The target is a bacterial peptidyl-prolyl cis-trans isomerase.

Target sequence: MVRITMENGKTIDLELDAQAAPITVENFLKLVNEGFYNGLTFHRIIPGFMIQGGCPEGTGMGGPGWHIKGEFARNGWKNPIKHERGVISMARAMDPNSAGSQFFIMHEDAPHLDGGYAAFGRVVSGMDVVDEIANTPTGFQDRPVTPVVMKTVEVIEG

Starting minibinder sequence: QKLNLTPEQKKLDEKGLKKARKHYREAFREKGFSKKEAEKLVEELVEEARKKGYLFSGPRPALDYIFEKIVKKYQ

Predicted structure:
């Protein structure tokens, strides 16, 4: 499992699904184990939809310097995960093979994303923390007025 | 507020916009809109994205959010 510890000490625990999205899970765990996500933010927040983060520059333009194959149906990969509340999925540009580090966690169900993004896990604890983040005040580009910082993102045994 | 993009970021965004127009034109057609309607709705999507400061080279889920809202507005 992966634990996101927010700057205020609250936690979000994720269970990952390597059967549904093995390349995506491997890439995410690589970044977690390297400390890549530590100190990064949720930089785009749309209540009723999702919270998005994992950009090293906090701009939505950044990534780890590489891209991975998009593990979703419209890219020829059978991924059965539906974008239901609490699902974690990889953000990407228009190119289906352009995911790098940025991810989003669903605040509410968004079935129109199904088959178009590599969902790779779900929140198993701390959905109330996701809800709190989703309701933070935002401005231009849906950017939080006060940065929402992931102090650490770590593999935990549990 | 205005976007403060580097020349490289501007170039990527222009490339992304071209791809986004093609993609969302096809997506509106798949939802049952005519060719003429789809072209109009793509421009509505582009305008909404620009008002929000969204980039067409950046992560697409925000653009898909706009797409779904436009579809719901007209269906």
């Amino acid at each position: 499992m992966v634990r996101i510890t927010m700057e205020n000490g609250k936690t979000i625990d994720l269970e990952l699904d390597a059967q549904a999205a093995p390349i995506t899970v491997e890439n995410f765990l690589k970044l977690v184990n390297e400390g890549f996500y530590n100190g990064l933010t949720f930089h785009r927040i749309i209540p009723g939809f999702m919270i998005q983060g994992g950009c090293p520059e906090g701009t939505g333009m950044g990534g780890p310097g590489w891209h991975i194959k998009g593990e979703f149906a419209r890219n020829g990969w059978k991924n059965p995960i539906k974008h239901e509340r609490g699902v974690i999925s990889m953000a990407r540009a228009m190119d289906p093979n352009s995911a790098g580090s940025q991810f989003f966690i669903m605040h509410e169900d968004a079935p129109h994303l199904d088959g178009g993004y590599a969902a790779f896990g779900r929140v198993v604890s701390g959905m109330d923390v996701v809800d709190e983040i989703a309701n933070t005040p935002t401005g231009f580009q849906d950017r939080p007025v006060t940065p929402v910082v992931m102090k650490t993102v770590e593999v935990i045994e549990g | 507020q205005k976007l403060n993009l580097t020349p490289e970021q501007k170039k990527l965004d222009e490339k992304g916009l071209k791809k986004a127009r093609k993609h969302y034109r096809e997506a509106f057609r798949e939802k049952g809109f005519s060719k003429k309607e789809a072209e109009k709705l793509v421009e509505e999507l582009v305008e909404e994205a620009r008002k929000k400061g969204y980039l067409f080279s950046g992560p697409r889920p925000a653009l898909d959010y706009i797409f779904e809202k436009i579809v719901k507005k007209y269906q």

All structures and binding changes described here are computed predictions, not laboratory measurements.

## Variant 1: Y65→H

Y65, in the binder's third helix, rests against target residues I46 and F49. The Y65→H variant is predicted to be a stronger binder than the starting design and becomes the template, the best design so far, on which further replacements are made. H65 keeps the F49 contact but gives up I46. A smaller, more polar ring may suit the edge of this hydrophobic patch.

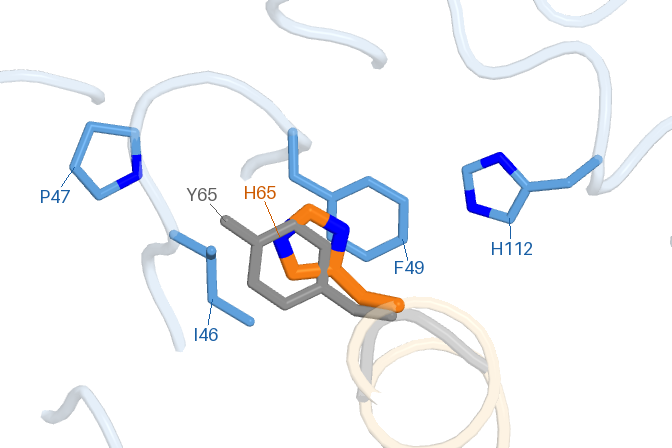
Y65→H near target I46, F49 and H112, with the old side chain gray, the new one orange and target residues blue. Each close-up shows one of several predicted models, with close polar atoms joined by dashes; the text counts only contacts that most of the models share.

## Variant 2: L55→R/P59→K

In the binder loop before helix 3, L55 touches target M61 and P59 touches target G60. The model suggests that L55→R/P59→K greatly hinders recognition, so the template stays. R55 still meets M61 and K59 reaches target A91, R92 and Q102, while binder Y54 loses target Q141. Added positive charge near R92 or the loss of proline's rigidity could be responsible, but neither replacement is tested alone.

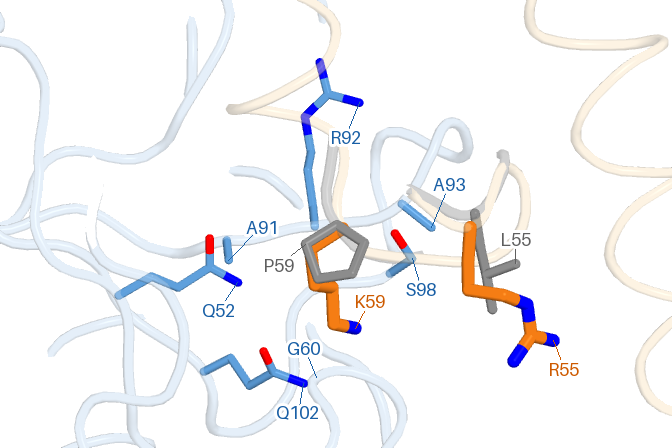
L55→R/P59→K with target G60, A91, R92 and Q102.

## Variant 3: K19→E/E68→N

Binder K19, in helix 1, lies against target M94, and binder E68, in helix 3, against target H112. Grafting K19→E/E68→N onto the template improves its predicted grip, and both replacements are carried forward. E19 only grazes M94, while N68 stays on H112. These contacts do not explain the gain, and it cannot be assigned to either replacement.

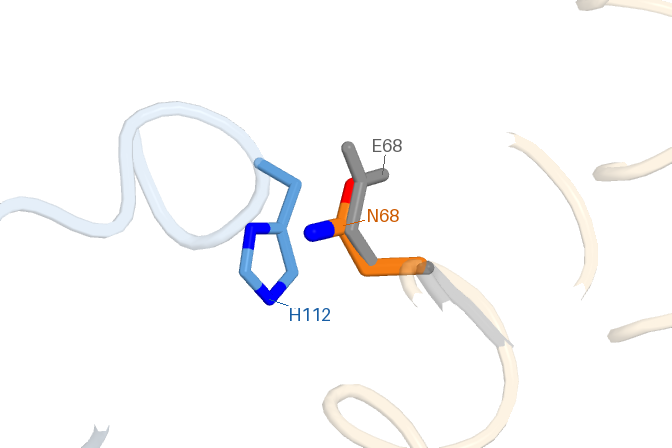
E68→N beside target H112.

## Variant 4: Y54→D

Binder loop residue Y54 contacts target R44, Q141 and D142, and hydrogen-bonds to D142. The modelled grip of the Y54→D variant loosens sharply, and it is set aside. D54 forms a salt bridge with R44, and binder R60 gains target A93, but the tyrosine's contacts are gone. Placing a negative charge near the acidic D142 may cost more than the salt bridge returns.

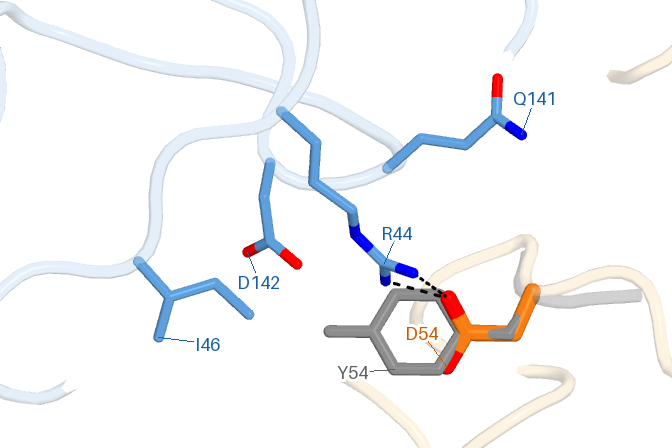
Y54→D among target R44, Q141 and D142.

## Variant 5: D64→F

D64, in binder helix 3, sits against target L113 and Y117 and hydrogen-bonds to the latter. As a variant of the template, D64→F is predicted to be a far weaker binder and is dropped. The model finds no reliable placement for it on the target. A phenyl ring cannot make aspartate's hydrogen bond, and its bulk may fit poorly here.

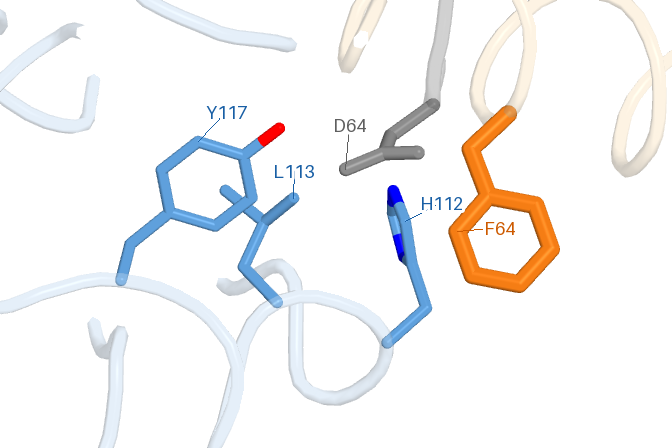
D64→F with target H112, L113 and Y117.

## Variant 6: A62→F

A62, also in binder helix 3, is tucked against target R44. The model suggests that A62→F severely impairs recognition, so alanine stays. F62 still touches R44. Nearby, binder P59 gains target A91, and binder R60 gains target A93 and a backbone hydrogen bond to target Y117. These additions may reflect a helix nudged by an oversized ring: more contacts need not mean a better fit.

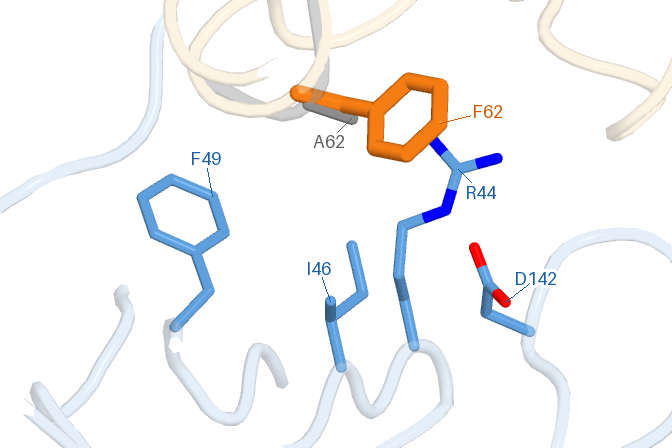
A62→F near target R44, I46 and F49.

## Variant 7: A20→K/H65→I

Binder A20, in helix 1, touches target M94, and binder H65 touches target F49. Grafting A20→K/H65→I onto the template greatly loosens its predicted grip, and neither replacement is kept. No dependable bound arrangement emerges. A long, charged lysine might crowd M94, or a branched isoleucine might substitute poorly for a flat ring, but the effects cannot be separated.

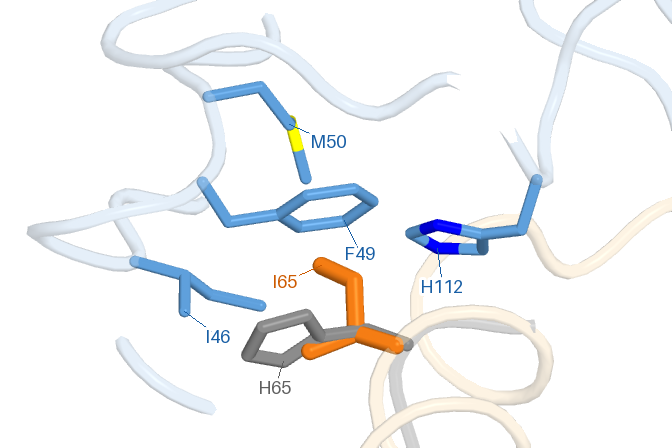
H65→I, with the variant laid onto the template's pose, near target I46, F49, M50 and H112.

## Variant 8: Q1→I/N68→H

The binder's first residue, Q1, leans on target F140, while its N68 meets target H112. The computed grip of the Q1→I/N68→H variant loosens, leaving the template in place. H68 still contacts H112, but I1 hardly reaches F140. The weakened terminal contact is a plausible cause, although the histidine may also contribute.

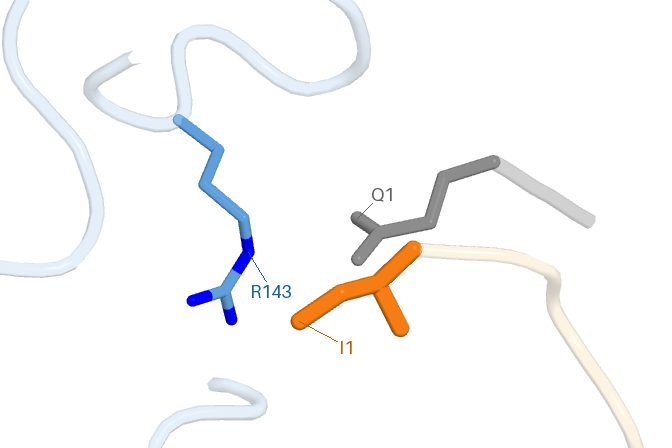
Q1→I near target R143, with the old binder laid onto the new pose.

## Variant 9: H65→Y

Binder H65 rests on target F49, and H65→Y restores the starting residue. This variant is predicted to be a weaker binder than the template, so histidine stays. Y65 again touches both target I46 and F49. The result agrees with variant 1 and suggests that reaching I46 does not make up for a larger, less polar ring.

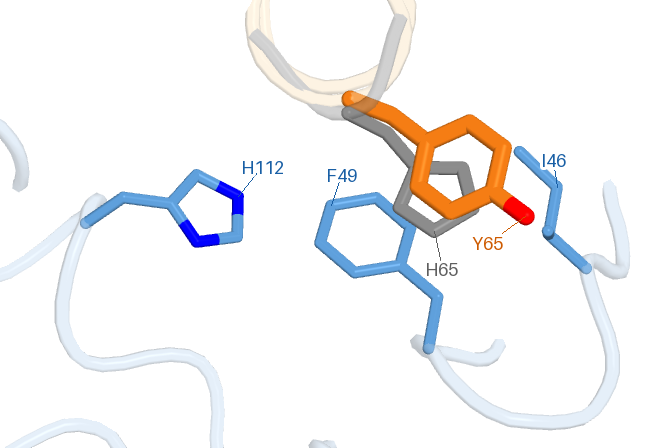
H65→Y beside target I46, F49 and H112.

## Variant 10: H65→F

H65→F gives the same binder position, facing target F49, a wholly nonpolar ring. The model suggests that this strongly hinders recognition, and it is not adopted. F65 touches target I46 and F49 just as tyrosine does, so the contacts alone do not account for the large loss. The order of histidine, then tyrosine, then phenylalanine points to a preference for polarity.

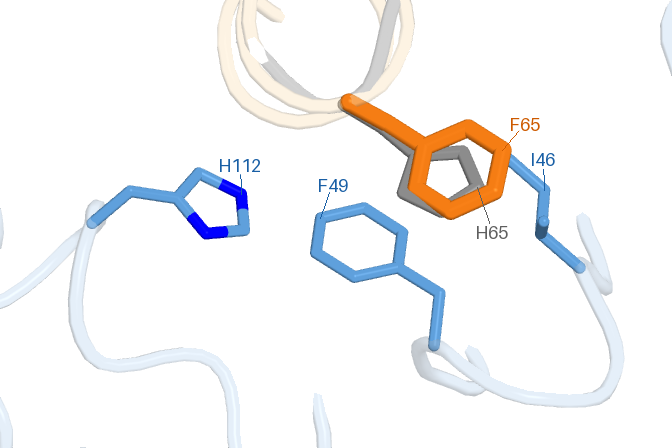
H65→F beside target I46, F49 and H112.

## Variant 11: A62→S

A62→S adds a hydroxyl to the binder's small side chain against target R44. Grafting it onto the template loosens the predicted grip drastically, and it is discarded. The variant cannot be placed on the target with confidence. Perhaps the hydroxyl is forced into a snug space where it sheds water without finding a hydrogen-bond partner.

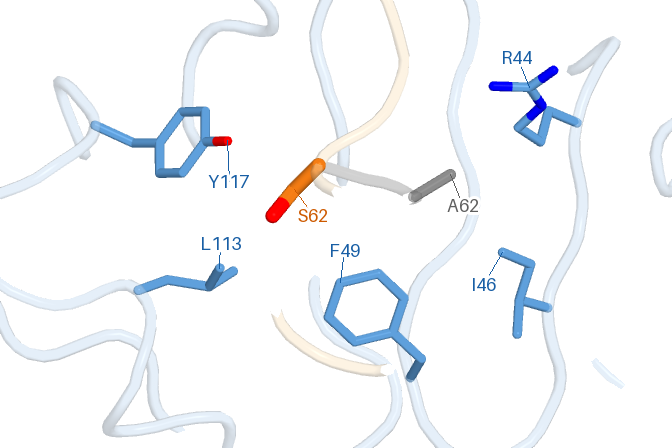
A62→S, with the variant laid onto the template's pose, near target R44, I46 and F49.

## Variant 12: A62→G

A62→G removes the binder methyl group that meets target R44. The modelled grip of this variant loosens, so the template keeps alanine. G62 scarcely contacts R44, and binder Y54 loses target Q141. Glycine probably leaves a gap and makes the helix less stable. Together, the three replacements suggest a site suited to a methyl group.

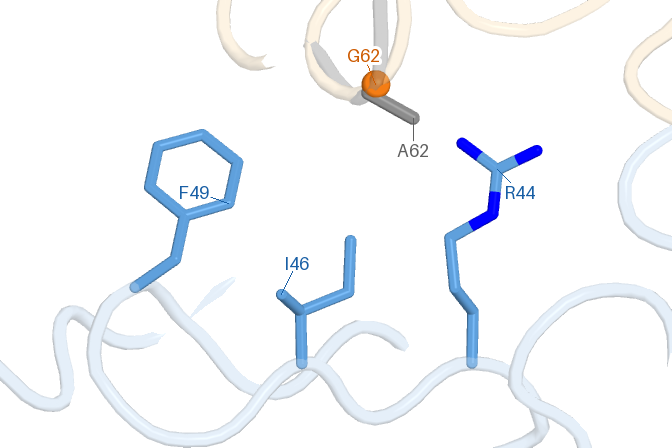
A62→G near target R44, I46 and F49.

## Variant 13: N68→D

Binder N68 lies against target H112, and N68→D swaps its amide for a similarly sized carboxylate. The variant is predicted to be about as effective a binder as the template, which retains N68. D68 keeps the contact and adds a hydrogen bond to H112. The cost of drawing a charged group partly out of water may offset that bond.

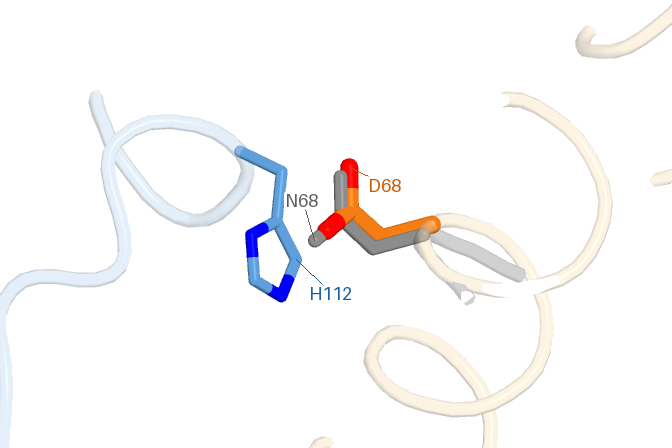
N68→D beside target H112.

## Variant 14: Q1→M

Q1→M changes only the binder's terminal residue, which touches target F140. The model suggests that it hinders recognition, so glutamine remains. M1 has no stable contact with the target, although binder R60 picks up target A93. As with isoleucine, a more hydrophobic side chain fails to settle on F140, and losing that contact may explain the decline.

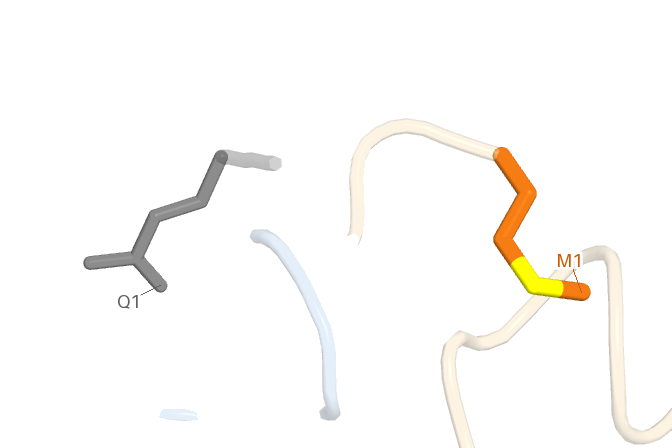
Q1→M, with the old binder laid onto the new pose and no target residue close enough to draw.

## Variant 15: P61→I

P61, near the start of binder helix 3, contacts target A91, F104 and Y117. Grafting P61→I onto the template improves its predicted grip, and this variant becomes the new template.

I61 leaves A91 but nestles among target F49, M50, F104, L113 and Y117, with a backbone hydrogen bond to Y117. Binder H65 gains target I46, while binder R60 loses its hydrogen bond to Y117 and binder D64 loses L113. Isoleucine probably fills the hydrophobic pocket more completely, outweighing those losses. Unlike proline, it also has a backbone NH available for hydrogen bonding.

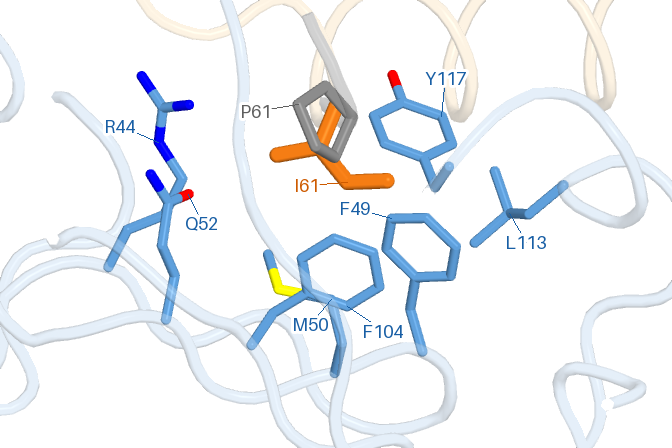
P61→I among target F49, M50, F104, L113 and Y117.

## Variant 16: Y54→R

Y54→R puts a positive charge where the binder's tyrosine meets target R44, Q141 and D142. The variant's computed grip loosens, and it is not retained. R54 forms a salt bridge with D142, touches Q141 and hydrogen-bonds to its backbone, but lies close to the positive R44. Binder L3 also loses target F140, and binder K52 loses its backbone hydrogen bond with Q141. Repulsion and these lost contacts likely outweigh the new bonds.

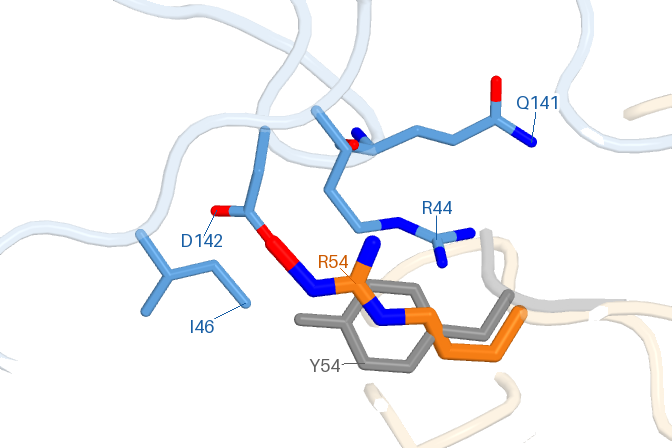
Y54→R among target R44, Q141 and D142.

## Variant 17: K51→E

K51, in binder helix 2, only brushes target F140, and K51→E reverses its charge. The variant is expected to bind about as well as the template, which keeps K51. E51 is just as marginal a contact for F140, so the charge here probably has little bearing on the interface.

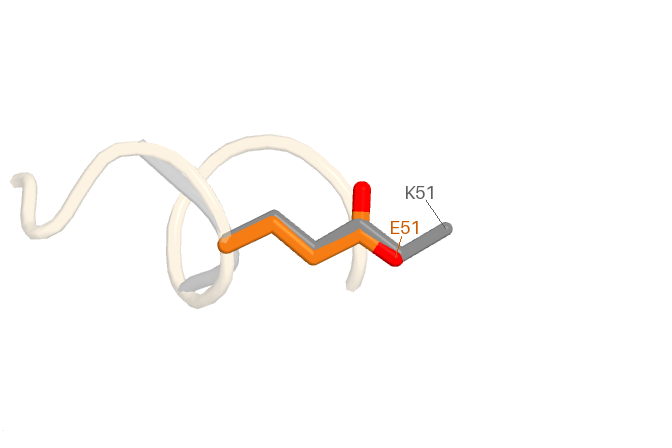
K51→E, with no target residue close enough to draw.

## Variant 18: Y54→T

Y54→T puts a small, neutral side chain in place of the binder ring that contacts target R44, Q141 and D142. The model suggests that recognition is essentially unaffected, and the template keeps Y54. T54 makes no lasting target contact, so the tyrosine's interactions appear dispensable, at least with I61 present. The setbacks with aspartate and arginine may therefore owe more to added charge than to the missing ring.

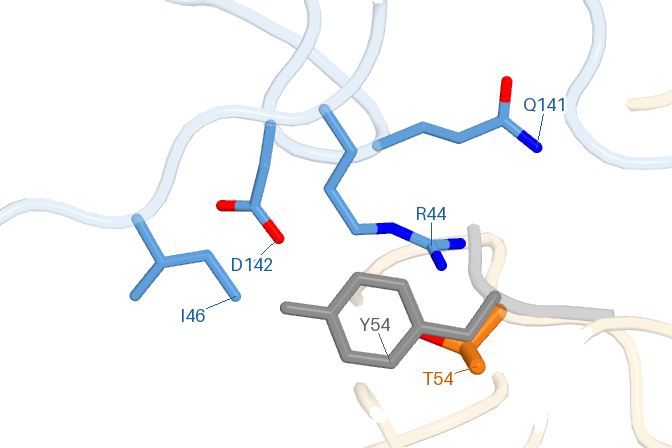
Y54→T with target R44, Q141 and D142.

## The final design

The best design overall is variant 15, carrying K19→E/P61→I/Y65→H/E68→N. It is predicted to bind far better than the starting design, and its interface is modelled with confidence.

Final sequence: QKLNLTPEQKKLDEKGLKEARKHYREAFREKGFSKKEAEKLVEELVEEARKKGYLFSGPRIALDHIFNKIVKKYQ

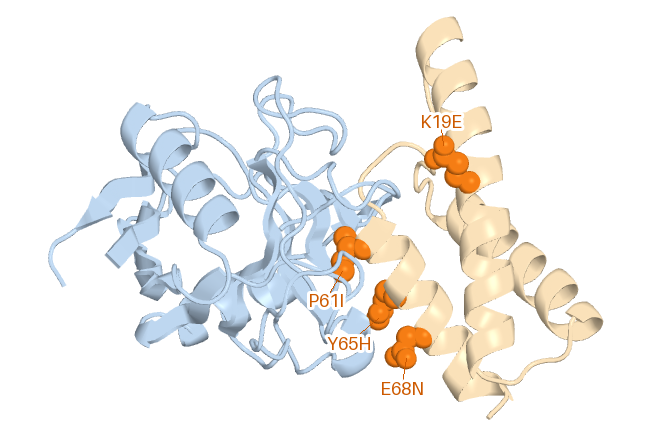
The final complex, with the target pale blue, the binder pale orange and side chains that differ from the start as orange spheres.

## What this target wants from a binder

The predictions favor an interface built around binder helix 3. At position 61 they favor a branched hydrophobic side chain, isoleucine, in the pocket lined by target F49, M50, F104, L113 and Y117. Beside it, binder position 62 does best with alanine against target R44, position 64 with a hydrogen-bonding aspartate at target Y117, and position 65 with histidine's small polar ring over target I46 and F49. Asparagine or aspartate serves at binder position 68, next to target H112.

Around this core, the favored design keeps backbone hydrogen bonds from binder K52 and G53 to target Q141, and from binder R60 to target R92. Binder Q1 and L3 cover target F140, binder L55 and P59 meet target M61 and G60, and binder H23 rests on target M94. Binder position 54 accepts neutral tyrosine or threonine, while position 51 tolerates either charge.

On the binder, the predictions argue against a charge at 54, a larger, smaller or more polar residue at 62, phenylalanine at 64, larger and less polar rings at 65, and hydrophobic replacements at 1. L55→R/P59→K and A20→K/H65→I are also disfavored, though they are assessed only as pairs.